# Nanobody recognition of a DUF2493 domain-containing protein

A tryptophan marks the binding site on this DUF2493 domain-containing protein. Its indole projects from a helix, beside a largely hydrophobic pocket where helical and strand residues meet.

Target sequence: MTFNIGNDFRVIIAGGRDFNNYDVLYQCAKWALLNYIHSDIPITIVSGTARGADSLGESFAKDNSFSILPIPADWKRYGKKAGYLRNAEMAKHANALIAFWDGHSRGTRHMIDLAYKHNLEVLIFDYQGNLNRGD

Starting nanobody: QVQLVESGGGLVQAGGSLRLSCAASGSTFGIYTMGWYRQAPGKQRELVAAIALFSLTDYGDFVKGRFTISRGNAKNTVYLQMNSLSVEDTAVYYCAAFVLDRGGNEEQYWGQGTQVTVSS

Nothing here was measured: structures and outcomes alike come from computational prediction. Numbering is sequential along each chain and follows no antibody scheme. Each mutant is built on the parent, the best design so far, and residues belong to the nanobody unless labelled as the target's.

## CDR2 and the pocket

The first mutant is F54->N + L56->I + R102->I. In CDR2, F54 fills the pocket formed by target F9, A32, L33, A96, I98, E121 and L123, while L56 rests on target N35 and Y36. In CDR3, R102 hydrogen-bonds to the backbone of target G129. Were the binder to take on these substitutions, the predicted result would be a large loss of binding. No reliable pose emerges, plausibly because a small, polar asparagine cannot replace a buried ring.

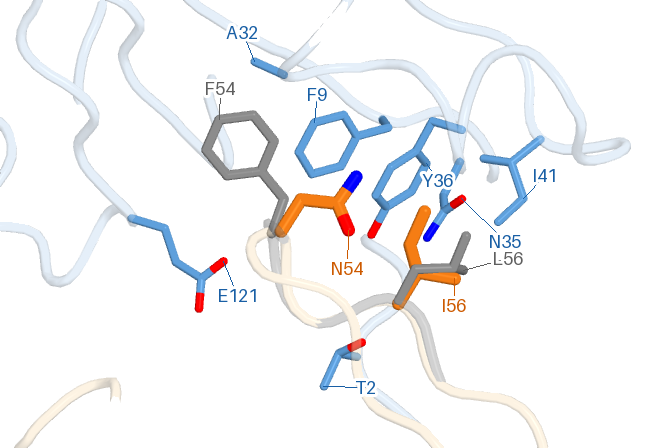
F54->N and L56->I on the parent's pose near target F9, Y36 and E121, with old side chains gray, new ones orange and target residues blue. The close-ups each come from a single predicted structure, whose polar contacts are dashed; some don't hold up in repeat predictions, and the text doesn't count them.

In L53->D + L56->Q + D101->F, the outgoing L53 touches target W31 and A32, L56 touches target N35 and Y36, and D101 has no lasting partner. Predicted binding strength seems far lower than for the parent. The complex is poorly defined, and the cost of burying an aspartate against nonpolar surface may contribute.

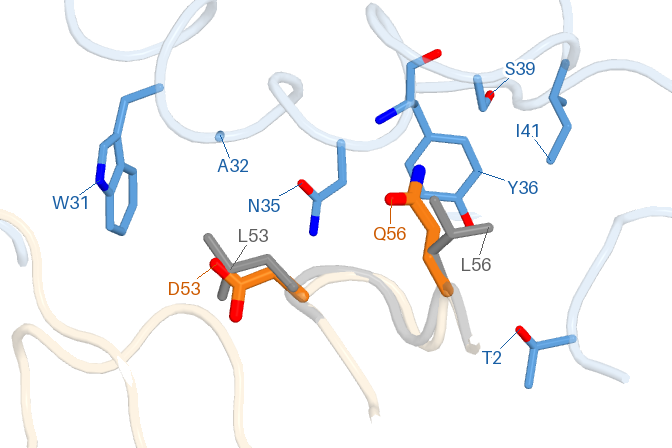
L53->D and L56->Q on the parent's pose, with target W31, A32, N35 and Y36.

## CDR3 and the tryptophan

L100->I + R102->V replaces a leucine that grazes target W31 and L34, and the arginine bonded to target G129. The pair, placed in the parent, seems favorable to predicted binding and is carried forward. I100 makes a backbone hydrogen bond with target W31, and V102 lies against target Q27 and W31. Elsewhere, F29 gains target N132 and R133 and L53 gains target L123, while some packing on target L34 and N35 is lost. The two β-branched residues may together settle the loop around the indole.

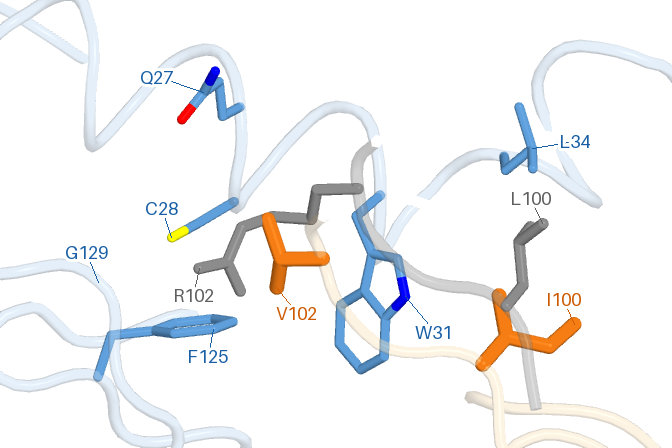
R102->V and L100->I, with target Q27, W31, L34 and G129.

A52->S + L53->W + V102->Y alters A52, which brushes target N35; L53, which meets target W31, A32 and L123; and V102, beside target Q27 and W31. This sequence is predicted to bind much more loosely. It finds no convincing pose, perhaps because two added aromatic side chains crowd target W31.

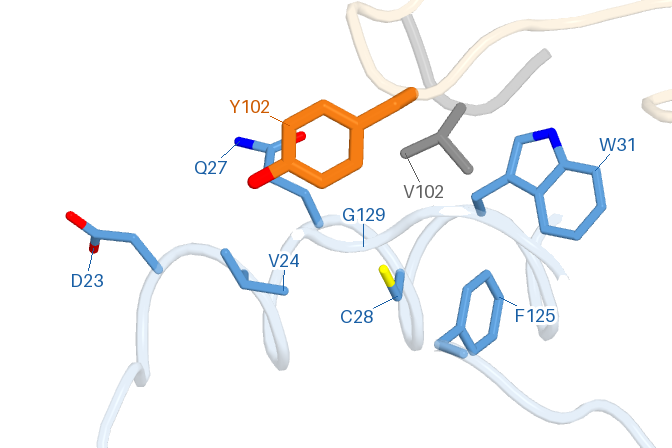
V102->Y, with target Q27, C28, W31 and F125.

D101->R + V102->R + G103->I changes consecutive positions. D101 has a backbone hydrogen bond with target W31, V102 covers target Q27 and W31, and G103 makes no consistent contact. Against the parent, the mutant likely loses on computed binding. I103 and I100 now lean on target W31, but neither arginine finds a stable partner, and Y32 loses its hydrogen bond to that tryptophan's backbone. Added charge and the removal of a flexible glycine may reshape the loop.

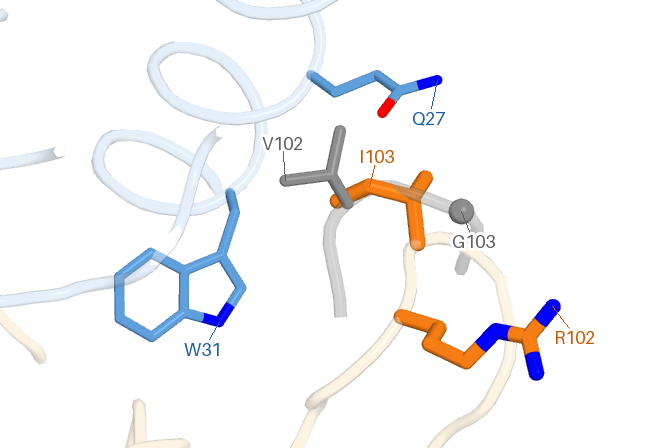
V102->R and G103->I by target Q27 and W31, with the parent laid onto the mutant's pose.

## CDR1 and its neighboring loops

Y32->R + F54->V replaces both the CDR1 tyrosine, which contacts target W31 and bonds to its backbone, and the ring in the pocket. Modelled binding probably deteriorates sharply. No dependable pose results; valine is hydrophobic but presumably too short for the pocket, and the arginine may add to the cost.

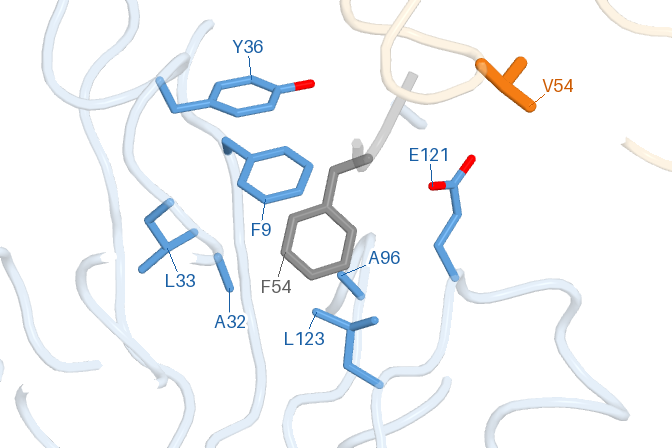
F54->V on the parent's pose, among target F9, L33, A96 and L123.

In F29->Y + S55->K, the original F29 lies along target L131, N132 and R133, and S55 hydrogen-bonds to target E121. Were the binder to adopt both, a large loss of binding would be expected. Y29 retains only target R133, and D101 loses its bond to target W31. K55 does form a salt bridge with target E121, but such a pair may not repay the cost of desolvating two charges and fitting a longer side chain.

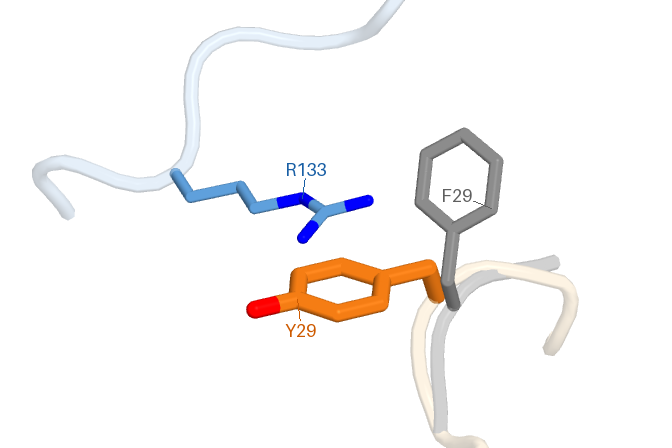
F29->Y by target R133, with the parent laid onto the mutant's pose.

Y32->M + F54->A removes the tyrosine at target W31 and the phenylalanine in the pocket. Computed binding strength seems far below the parent's. The binder cannot be placed with confidence, and a likely cause is that alanine would leave the pocket nearly empty.

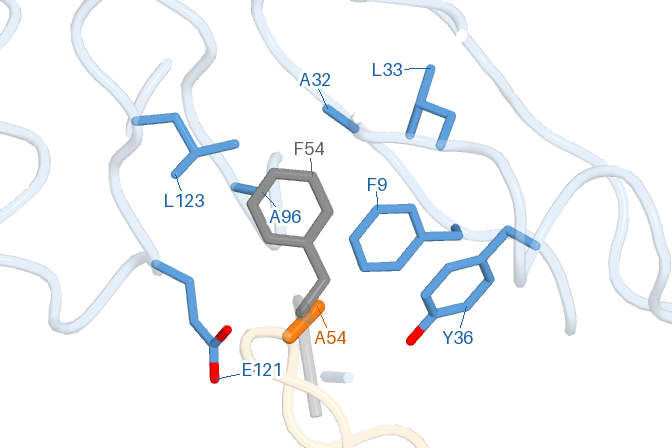
F54->A on the parent's pose, among target F9, A32, L33 and L123.

## The pocket and its rim

L56->R + V102->R puts arginines where leucine meets target N35 and Y36 and valine meets target Q27 and W31. In the parent, this pair seems strongly unfavorable to predicted binding. Yet R56 keeps the same partners, R102 adds target C28 and a bond to the backbone of target G129, and Y32 gains target L34 and N35. F29 loses target N132, and D101 its bond to target W31. These contacts do not readily explain the result, though charge at position 56 may be costly.

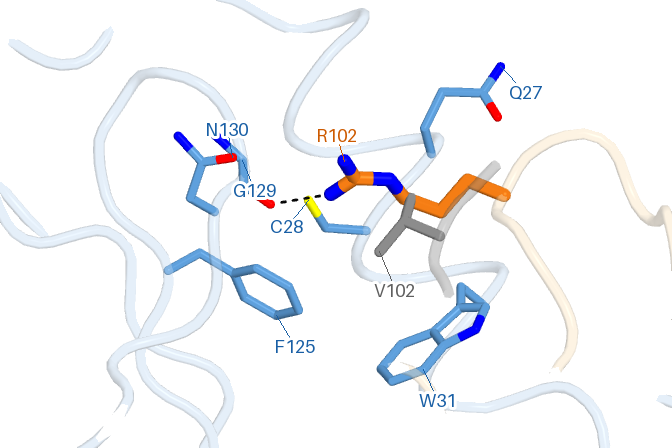
V102->R, with target Q27, C28, W31 and G129.

F54->V + S55->K changes the pocket residue and the adjacent serine bonded to target E121. The sequence is expected to bind far more loosely. With no trustworthy pose to inspect, an underfilled pocket is again a reasonable inference, though lysine may share the blame.

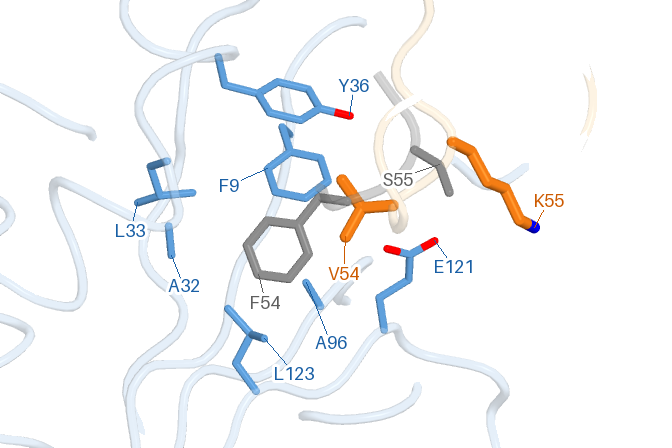
F54->V and S55->K on the parent's pose, with target F9, Y36, E121 and L123.

L53->V + L56->F + V102->R acts on three packing residues: L53 at target W31, A32 and L123, L56 at target N35 and Y36, and V102 at target Q27 and W31. Against the parent it likely wins on predicted binding, and all three substitutions are kept. V53 touches just target A32, F56 extends its reach to target S39, and R102 runs along target Q27, C28, W31 and G129, although D101 loses its bond to target W31. Since V102->R also occurs in two losing mutants, its effect probably depends on context. The broader ring at 56 and the smaller residue at 53 may fit the helix better.

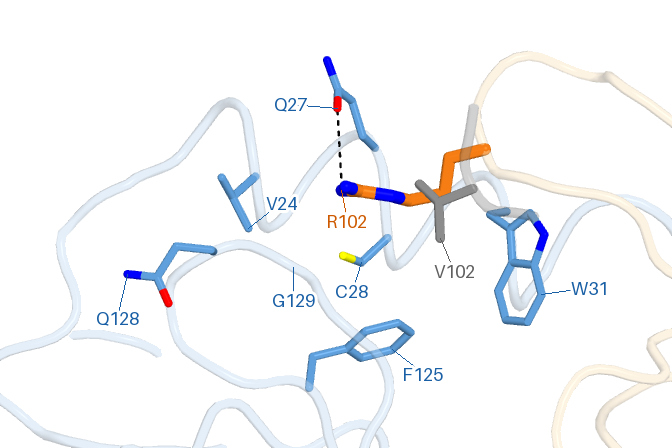
V102->R, with target Q27, C28, W31, F125 and G129.

F56->L + F98->L + Q108->T exchanges the ring spanning target N35, Y36 and S39, along with two CDR3 residues lacking regular target contact. Computed binding probably deteriorates greatly. L56 falls short of target S39 and R102 loses target C28, even as Y32 gains backbone partners in target L34 and N35. Reduced coverage of the rim is the simplest explanation, but indirect effects through CDR3 remain possible.

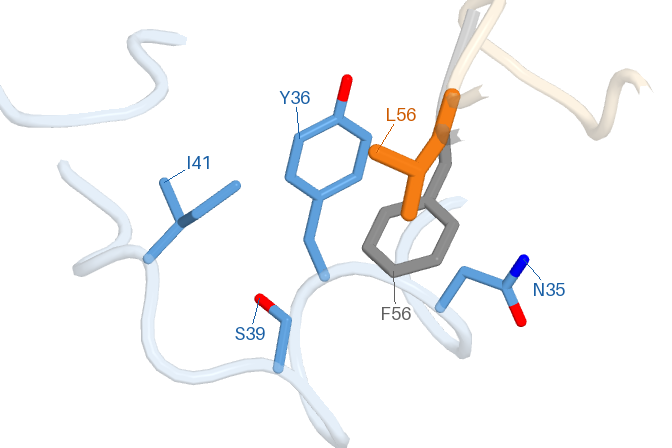
F56->L, with target N35, Y36, S39 and I41.

In V53->L + F56->V + I100->W, the parent's V53 meets target A32, F56 covers the rim, and the I100 backbone bonds to target W31. Were the binder to take on this set, the model would predict a large loss of binding. The pose shifts: L53 reaches target W31, V56 meets target F3, I5 and Y36, and W100 lies on target W31 and L34. New hydrogen bonds form, but those from Y32 to target W31 and from the F54 backbone to target Y36 disappear. The bulky W100 and shortened V56 may tip the binder into a poorer fit.

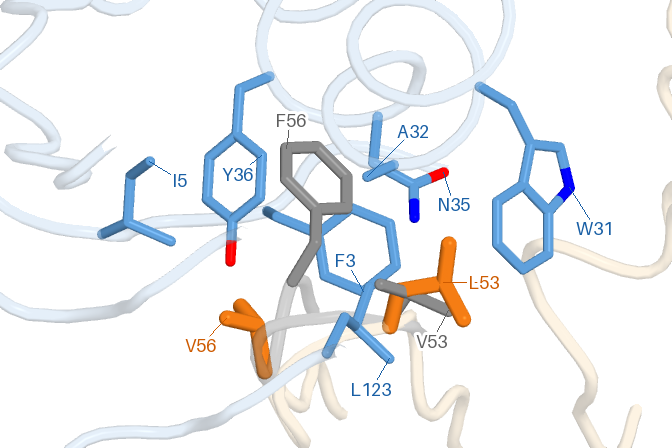
F56->V and V53->L, with target F3, I5, W31, A32 and Y36.

## The aromatic residues of CDR1

F29->Q + Y32->T + F54->R replaces three rings, which respectively contact target L131 through R133, target W31 and the pocket. Modelled binding strength seems much lower than for the parent. No clear pose is found, consistent with the expense of placing a charged arginine in a hydrophobic cavity.

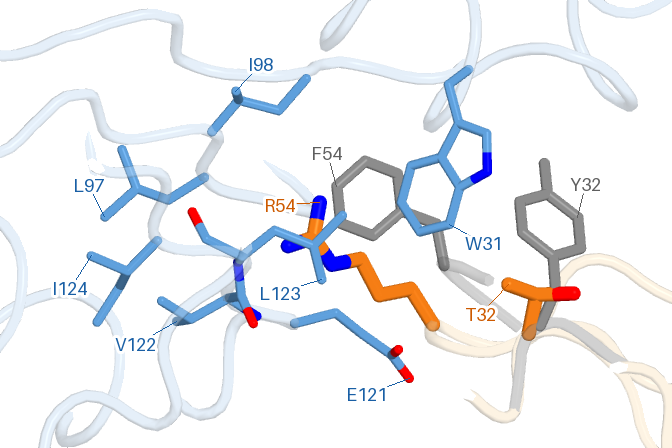
F54->R and Y32->T on the parent's pose, with target W31, I98, E121 and L123.

F29->S + Y32->M + F98->L changes the same CDR1 contacts with target L131 through R133 and target W31, plus the noncontacting F98. Placed in the parent, the combination seems favorable to predicted binding and is retained. M32 nestles against target W31 and L34, S29 only skims the target, and L98 still has no steady partner. Flexible methionine may suit the helix well enough to offset the tyrosine's lost hydrogen bond, but the contacts explain the gain only partly, and no substitution can be credited alone.

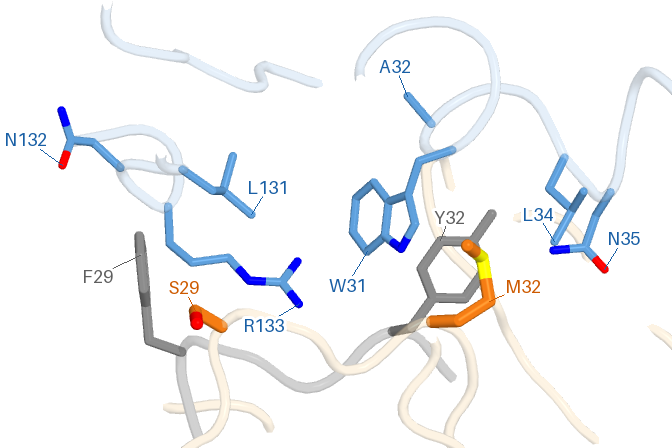
Y32->M and F29->S, with target W31, L34, L131 and R133.

## What the target asks of a binder

This mutant is the best design overall, with a confidently modelled interface and predicted binding far better than at the start. It carries F29->S + Y32->M + L53->V + L56->F + F98->L + L100->I, with position 102 restored to arginine.

Final nanobody: QVQLVESGGGLVQAGGSLRLSCAASGSTSGIMTMGWYRQAPGKQRELVAAIAVFSFTDYGDFVKGRFTISRGNAKNTVYLQMNSLSVEDTAVYYCAALVIDRGGNEEQYWGQGTQVTVSS

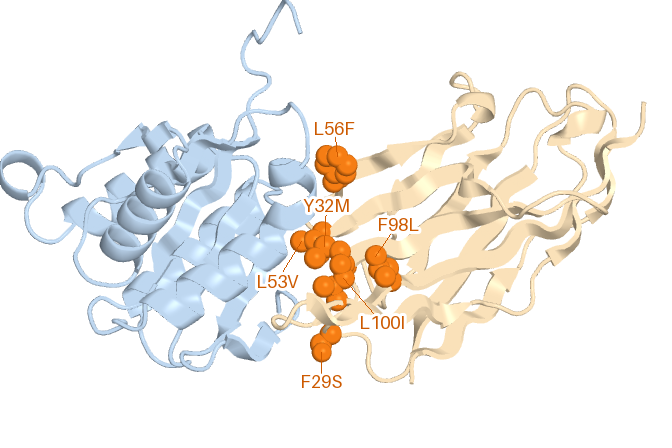
The whole final complex, with the target pale blue, the binder pale orange and side chains that differ from the start as orange spheres.

The predictions favor phenylalanine at 54, its ring in the pocket and its backbone bonded to target Y36. Every mutant replacing it lacks a reliable pose, although each also carries other substitutions. Around it they favor a compact hydrophobic residue at 53, a serine at 55 to hydrogen-bond with target E121, and an aromatic ring at 56 across target N35, Y36 and S39.

Target W31 is best served by moderately sized nonpolar neighbors, M32 and V53, and a backbone hydrogen bond from I100. At the edges, R102 bonds to the backbone of target G129 and I31 makes a backbone hydrogen bond with target R133, while rings at 29 and 98 appear dispensable. The predictions disfavor combinations that shrink or add polarity to position 54, put charge at 53, 55 or 56, or crowd target W31 with large aromatics at 53, 100 or 102.